# Mutating a nanobody against CowN

The starting design is a nanobody that finds no well-defined position on its modelled target, the N(2)-fixation sustaining protein CowN from Rhodopseudomonas palustris. All the structures and binding effects described here are computed, and none has been measured.

Target sequence: MSASFDRYVSFQHCDWEGRSERVMQRLQRHVEAAENPFWAYFAQKRAELRDKQGLDDLRILHNYLPTLRELLEDNGDLETLEMLEDLEANLM

Starting nanobody: QVQLVETGGGLVQPGGSLRLSCTASGFQIEDYFMNWVRQAPGKGLEWLSGISSRGGYTYYADSVKGRFTISRDNAKNTLYLQMNSLQPDDTAVYFCARGARKKSPSKSAYWGQGTQVTVSS

Predicted structure:
């Protein structure tokens, strides 16, 4: 487990940290627009998880994937949705 | 005119259950991502649950997962929140909220006036 798991973690750090942060930057538009009360919750939860638990953005996005996908589709933000789905394909 | 009216709040003992209702008018709830949100005394808003505009997929905050169940009755244009195993920390005003859509005339979420839930022995 550790050798295989460590290899996956290292690969993800090289590619996924920057991509995850870019997705989070794009999501900020929806947070600022207050299109759905979920967005304010998501922004608060992201800050809490990073501060108190040291989670990175990749793990946070993973935790909320179904909700994020639905809302991005509803809002018509197809570019962010595509980026999220590409990131998801590499997480699984 | 868009309107959301929450009902079903009240006083309940710890460990008890309540079912909240949110009746919509001026739009069809089946067309929107619908939400339950609460605000405890002196605190900010906390999103609890959402139900998708399609397929009926449901989503929950970790704090209520396993205790609360969101559902909807499209024929009655009504959203529900079944709350079980209530504790004093669940005391809050509970709101339903409609999310915005690309086609929606409003770019912001639409909120009801809320219903008070008090969990106290």
């Amino acid at each position: 487990m550790s050798a295989s798991f460590d290899r996956y973690v290292s690969f993800q750090h090289c590619d996924w940290e920057g991509r995850s942060e870019r997705v989070m930057q794009r999501l900020q538009r929806h947070v600022e627009a207050a299109e759905n009360p979920f967005w304010a919750y998501f922004a608060q939860k992201r800050a809490e998880l990073r501060d108190k638990q040291g989670l990175d953005d990749l793990r946070i996005l993973h935790n909320y994937l179904p909700t994020l996908r639905e809302l991005l589709e509803d809002n018509g933000d197809l570019e962010t949705l595509e980026m999220l789905e590409d990131l998801e394909a590499n997480l699984m | 005119q868009v309107q959301l009216v929450e009902t079903g709040g009240g006083l309940v003992q710890p460990g008890g259950s309540l079912r909240l209702s949110c009746t919509a008018s001026g739009f069809q709830i089946e067309d929107y991502f619908m939400n339950w949100v609460r605000q405890a005394p002196g605190k900010g808003l906390e999103w609890l649950s959402g139900i998708s505009s399609r397929g009926g997929y449901t989503y929950y905050a970790d704090s209520v997962k396993g205790r609360f169940t969101i559902s909807r009755d499209n024929a009655k244009n009504t959203l529900y929140l079944q709350m079980n195993s209530l504790q004093p920390d669940d005391t809050a005003v509970y709101f339903c909220a409609r999310g915005a859509r690309k086609k929606s005339p409003s770019k912001s979420a639409y909120w009801g006036q809320g219903t008070q839930v008090t969990v106290s022995s």

Residues are numbered sequentially along each chain, without an antibody numbering scheme, and belong to the nanobody unless marked as the target's. Each round is built on and compared with the parent sequence, meaning the best design up to that point.

Round 1. S53Y+A109R is predicted to be neutral. An aromatic ring in CDR2 and a long cationic side chain in CDR3 offer more reach than the small residues they replace, but the nanobody still has no settled position. The starting design remains the parent sequence.

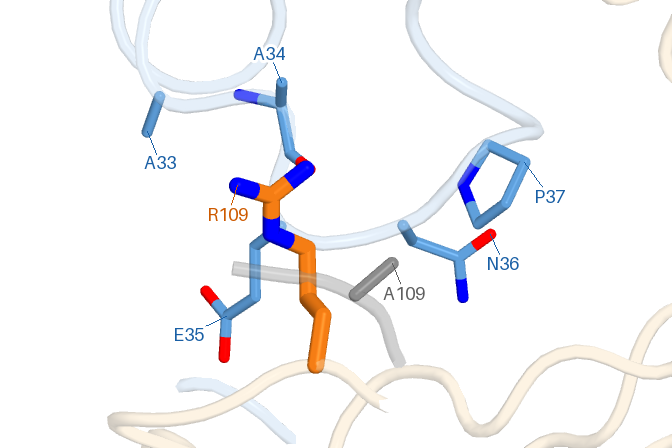
A109R is shown with target residues A33 to P37, the old side chain in gray, the new one in orange and the target's residues in blue. These views use one predicted model apiece and draw its polar contacts as dashes; the description keeps to bonds found in a majority of the models.

Round 2. With I29F+R101K+K102I+S108K, predicted affinity stays just as poor. CDR1 gains a larger hydrophobic residue, while CDR3 takes on an isoleucine and rearranges its positive charges. No reliable interface emerges, and the mutations are dropped.

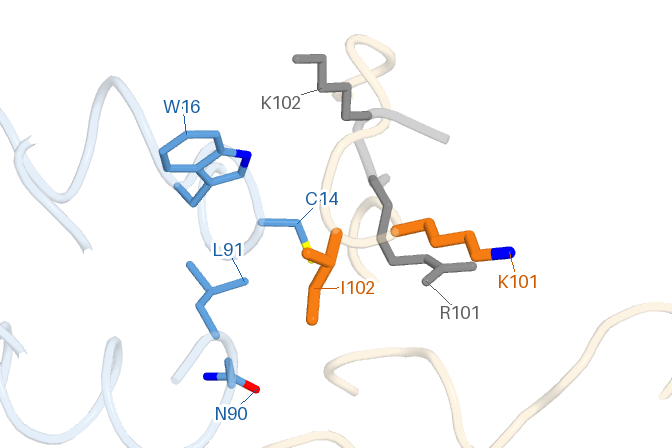
K102I and R101K appear with target C14, W16, N90 and L91, with the parent overlaid on the new pose.

Round 3. K102T+K107W makes no difference in silico. Two CDR3 lysines give way to a small polar residue and a broad aromatic one. Tryptophan can bury plenty of surface, but the model finds no dependable way to dock this variant, so neither mutation is kept.

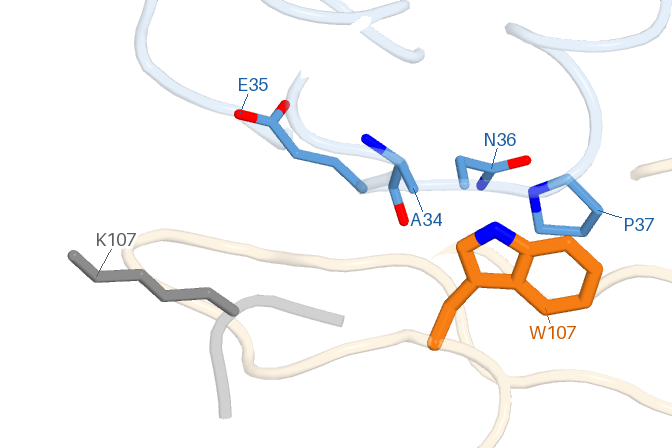
K107W is drawn with target A34 to P37, with the parent superimposed on the new pose.

Round 4. S53Y+A109M is expected to bind as poorly as the parent sequence, which stays in place. The CDR2 tyrosine now comes with a flexible, nonpolar methionine in CDR3 instead of arginine, and the orientation on CowN is still unresolved.

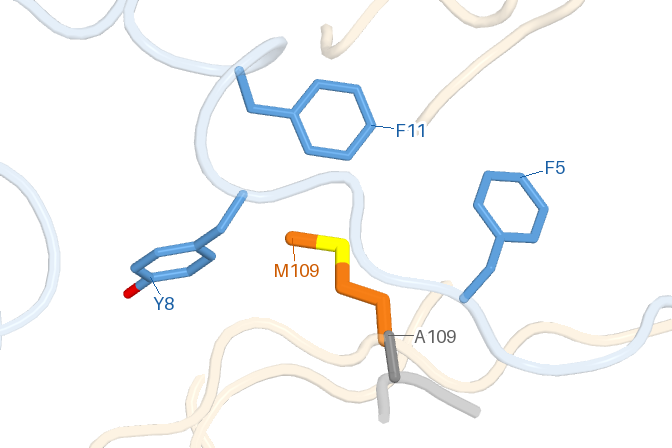
A109M is shown with target F5, Y8 and F11, with the parent laid over the new pose.

Round 5. Y59F+A100Y leaves predicted affinity unchanged. The pair removes a hydroxyl from a CDR2 ring and adds a bulky ring to CDR3. There are no trustworthy contacts to compare, and both mutations are set aside.

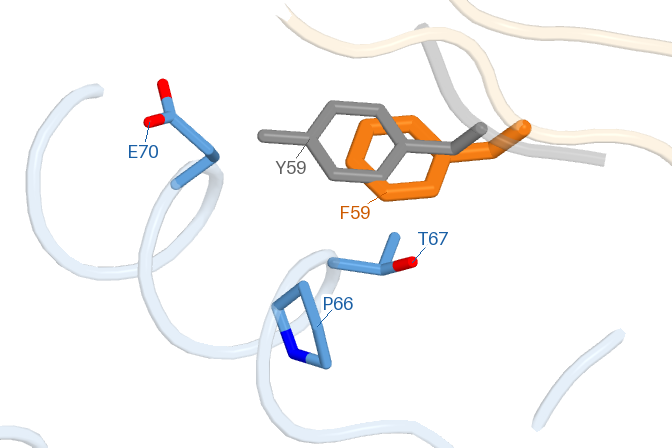
Y59F appears with target P66, T67 and E70.

Round 6. F33W+N35W+K102Q+A109W is predicted to be neutral too. Three tryptophans across CDR1 and CDR3 add considerable aromatic surface, and the glutamine removes a charge. All that bulk produces no defined complex, and the parent sequence stands.

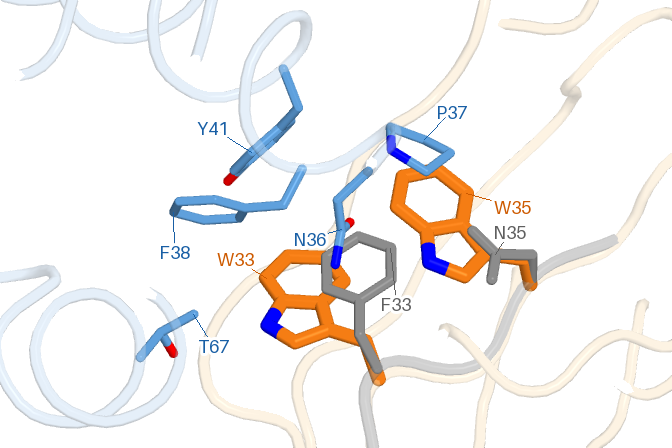
F33W and N35W are drawn with target N36, P37, F38 and Y41, with the parent overlaid on the new pose.

Round 7. F33N+N35S+S52R+S53N performs no better in silico. CDR1 loses an aromatic ring and becomes more polar, while CDR2 gains a positive charge and an amide. These groups find no reliable partners, and the set is discarded.

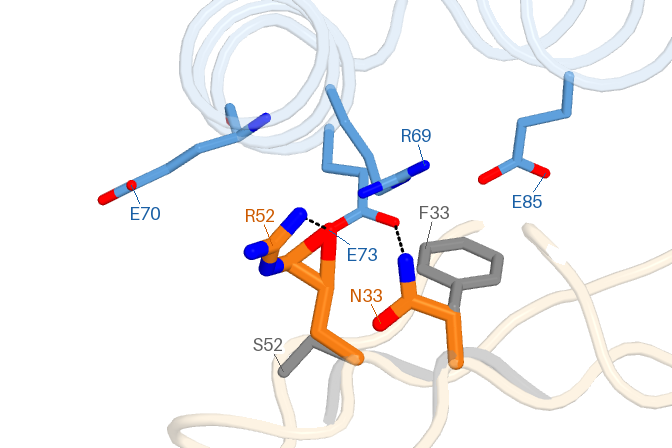
F33N and S52R are shown with target R69, E70, E73 and E85, with the parent superimposed on the new pose.

Round 8. For Y59T+A97L+G99S+A100N, the prediction is again no change. A CDR2 ring shrinks to threonine, and three small residues at the start of CDR3 grow. Docking remains uncertain, so nothing is carried forward.

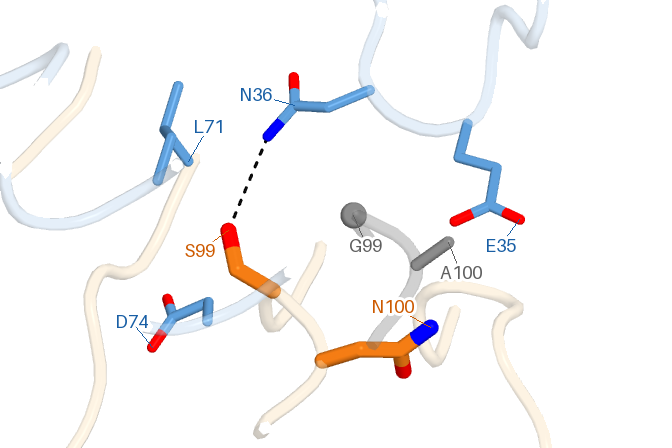
G99S and A100N appear with target E35, N36, L71 and D74.

Round 9. F33H+S108V is expected to be neither a stronger nor a weaker binder. A more polar ring in CDR1 and a branched hydrophobic residue in CDR3 leave the nanobody without a clear site, and neither is retained.

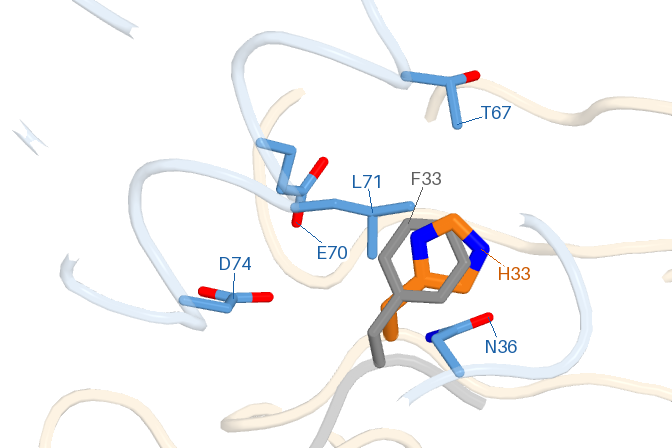
F33H is drawn with target N36, T67, E70, L71 and D74.

Round 10. F33E+S53K+S108L+A109R brings no predicted gain. It puts a new charge in each CDR and a leucine in CDR3, without giving a credible interface. The parent sequence is still the starting design.

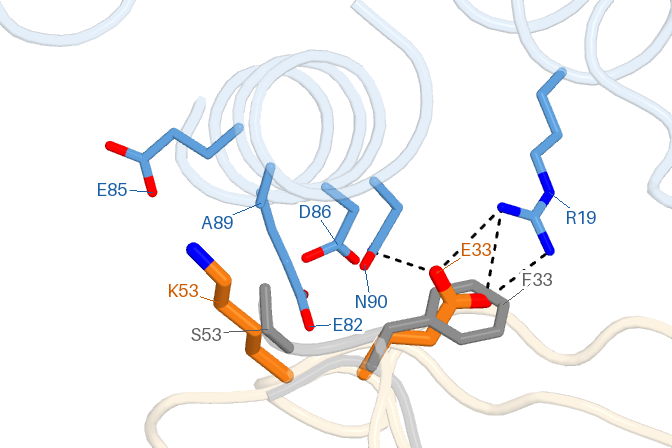
F33E and S53K are shown with target R19, E82, E85 and D86, with the parent laid over the new pose.

Round 11. With S52K+A109L, predicted affinity increases. The nanobody now adopts a defined position. In CDR2, K52 lies against target E70 and forms a salt bridge with it, while L109 in CDR3 rests on target P37. Both pairings make chemical sense, with an amine meeting a carboxylate and a hydrocarbon side chain meeting a proline ring. The mutations arrive together, so neither can take sole credit, and both enter the parent sequence.

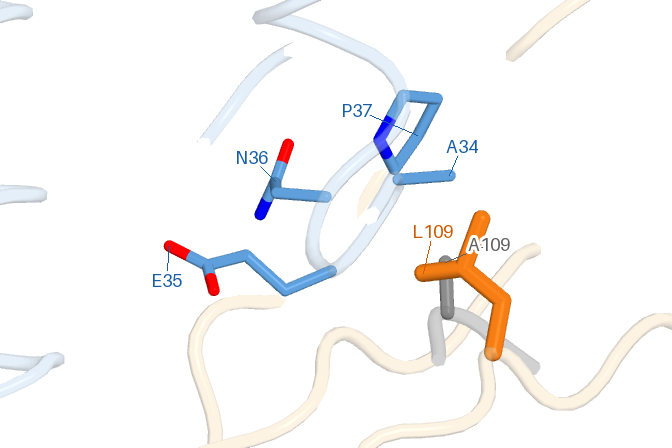
A109L appears with target A34, E35, N36 and P37.

Round 12. E30S+K52S+K103D+S108R is predicted to be strongly deleterious, and the defined binding position disappears. Of the four residues replaced, only K52 has a steady contact in the parent sequence. Losing its salt bridge to target E70 is a plausible cause in this background, although the three other charge changes, in CDR1 and CDR3, could also contribute. The round 11 design is kept.

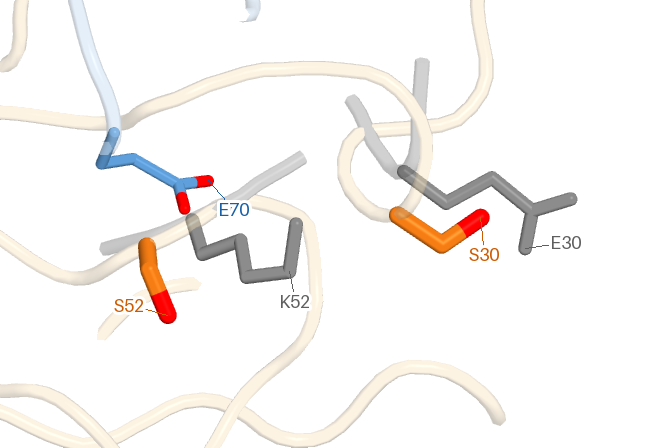
K52S and E30S are drawn with target E70.

Round 13. Q28L+P105S+S108R+L109A outperforms the parent sequence by a wide margin in silico. Back at alanine, position 109 gives up its contact with target P37 and makes a main-chain hydrogen bond to the backbone of target A34. Next door, R108 grazes target A33, A34 and E35, where serine had no lasting contact. Positions 28 in CDR1 and 105 in CDR3 stay off the interface. A smaller residue at 109 and the removal of a rigid proline may let CDR3 settle closer to CowN, but the individual effects cannot be separated. All four mutations are carried forward.

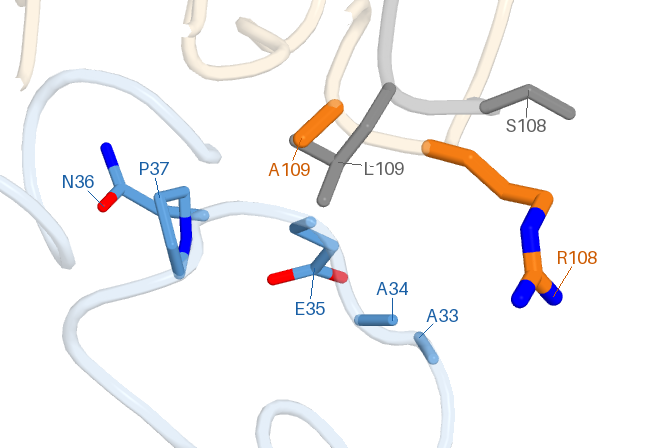
L109A and S108R are shown with target A33 to P37.

Round 14. L28T+G99I+R101K+K102L sharply decreases predicted affinity. In the parent sequence, G99 lies close to target E35 and N36, R101 brushes target D74, and K102 makes a backbone hydrogen bond to that aspartate while leaning on target N75. L28 has no steady partner. The variant no longer docks reliably. A branched isoleucine may crowd the space that glycine leaves free, or the changes at 101 and 102 may disturb the loop's hold on the end of the target helix. None is kept.

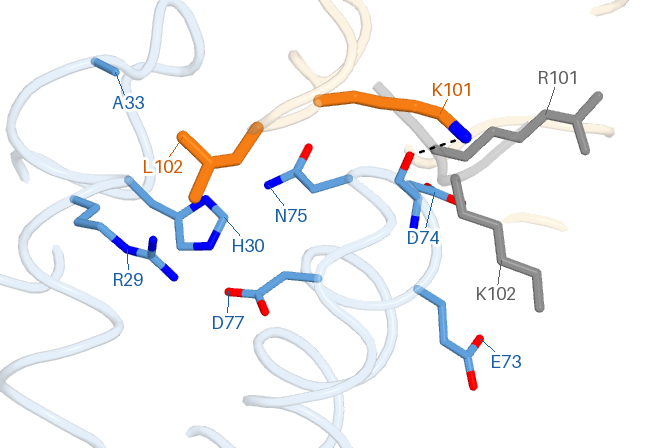
K102L and R101K appear with target H30, E73, D74 and N75, with the parent overlaid on the new pose.

Round 15. K52S+S53G+G99S+R101K is predicted to be roughly neutral. In CDR2, S52 still touches target E70 but cannot form the salt bridge, and G53 loses serine's hydrogen bond to the same glutamate. In CDR3, S99 turns a glancing contact into hydrogen bonds with target N36 and the backbone of target E35. Meanwhile, K101 loses touch with target D74, K102 lets go of target D74 and N75, and A97 comes off target P37. The new bonds may offset these losses, and the parent sequence is unchanged.

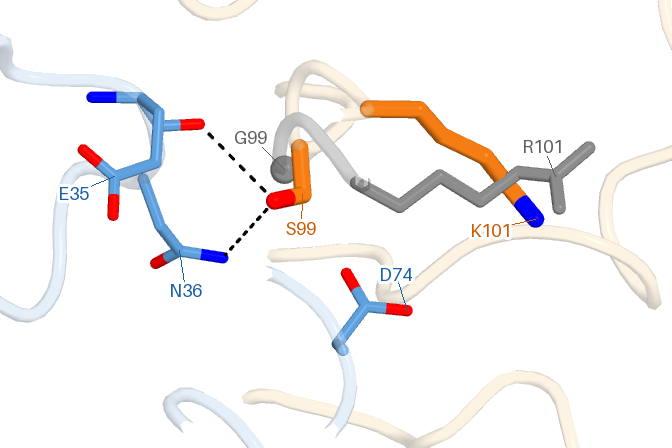
G99S and R101K are drawn with target E35, N36 and D74.

Round 16. K52S+Y57S+K107R+R108K is expected to be a weaker binder. Position 52 again stays against target E70 without its salt bridge, while 57 remains out of contact and 108 keeps its light touch. R107 engages more than the lysine did, forming a salt bridge with target E35 and a hydrogen bond to the backbone of target N75. The unmutated R54 also gains salt bridges to target E70 and E73. These mostly favorable-looking contacts do not explain the decline, and the variant is dropped.

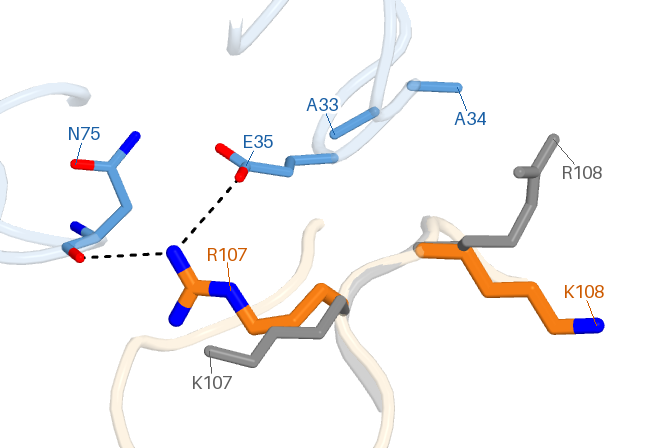
K107R and R108K are shown with target A33, A34, E35 and N75.

Round 17. E30S+G55R+G99S+S105G is predicted to destabilize the complex severely. Positions 30, 55 and 105 have no steady contacts before or after. S99 again hydrogen-bonds to target E35 and N36, but F33 comes away from target E70, and the backbone bonds from K102 to target D74 and from A109 to target A34 both break. The K102 bond also vanishes with G99S in round 15, suggesting that a side chain at 99 gains local contacts by displacing the rest of CDR3. The round 13 design remains the parent sequence.

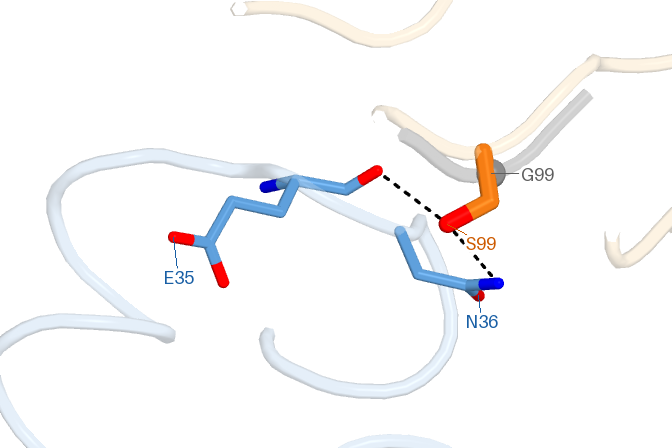
G99S appears with target E35 and N36.

Round 18. S53Y+A100E+K107Y+R108Y badly underperforms in silico, leaving no defined complex. In the parent sequence, S53 hydrogen-bonds to target E70, and A100 nestles against target E35 with a bond between their backbones. A glutamate at 100 would plausibly be repelled by that acidic neighbor. The tyrosines also add bulk and remove the positive charges at 107 and 108, which skim target E35. Any of these changes could be responsible, and all are discarded.

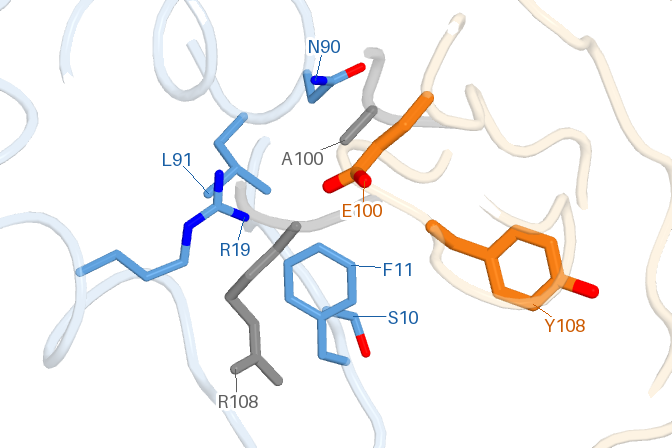
A100E and R108Y are drawn with target S10, F11, R19, N90 and L91, with the parent superimposed on the new pose.

Round 19. K52S+G55R+Y57T+K103D is predicted to be strongly beneficial. The salt bridge to target E70 passes from position 52 to R55, where glycine made no contact. S52 still rests against that glutamate, and T57 now lightly touches it, while D103, like the lysine before it, has no steady partner. Elsewhere, F33 gains contact with target T67, and framework D62 pairs with target K45. Since R55 makes no contact in round 17, the smaller residues at 52 and 57 may be what gives it access, though no variant isolates this. All four mutations are kept.

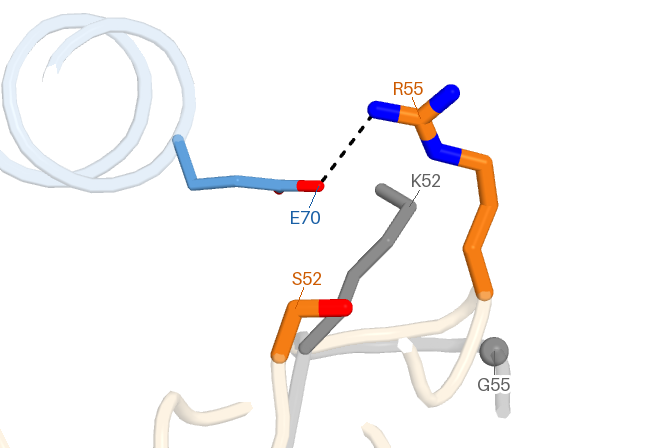
K52S and G55R are shown with target E70.

The round 19 design is the best overall and is expected to be a far stronger binder than the start. With positions 52 and 109 back at their original residues, its net mutations are Q28L+G55R+Y57T+K103D+P105S+S108R.

Final nanobody: QVQLVETGGGLVQPGGSLRLSCTASGFLIEDYFMNWVRQAPGKGLEWLSGISSRRGTTYYADSVKGRFTISRDNAKNTLYLQMNSLQPDDTAVYFCARGARKDSSSKRAYWGQGTQVTVSS

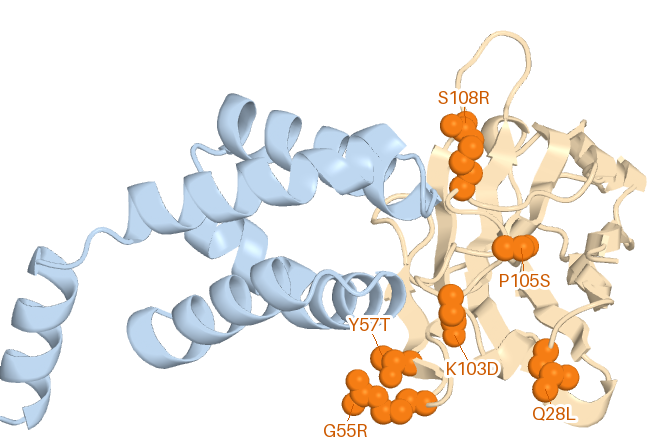
The whole final complex shows the target in pale blue and the nanobody in pale orange, with side chains that differ from the start as orange spheres.

Against CowN, the predictions favor a binder that covers two helical patches with nonpolar and aromatic side chains. Target P37 is surrounded by framework V37, W47 and W111, along with A97 and N35, which also hydrogen-bonds to target N36. W47 extends to target F38 and Y41, A61 also rests on that tyrosine, and acidic D62 meets target K45. On the other patch, F33 covers target T67, E70 and L71, while Y59 lies on target P66 and T67.

For the target's acidic residues, the best modelled arrangement uses well-placed cations beside small polar residues. R55 pairs with target E70, with S52 alongside, and R101 and S53 share target D74. In CDR3, the predictions favor glycine at 99 and alanine at 100 and 109, in a loop whose backbone bonds at 100, 102 and 109 to target E35, D74 and A34, respectively.

The predictions argue against combinations that crowd this loop, put an acid at 100 or replace its cations at 107 and 108 with aromatic rings, although each caution is inferred from mutations made in groups. Extra salt bridges and hydrogen bonds do not by themselves raise predicted affinity, so each new contact should be weighed against what happens across the rest of the interface.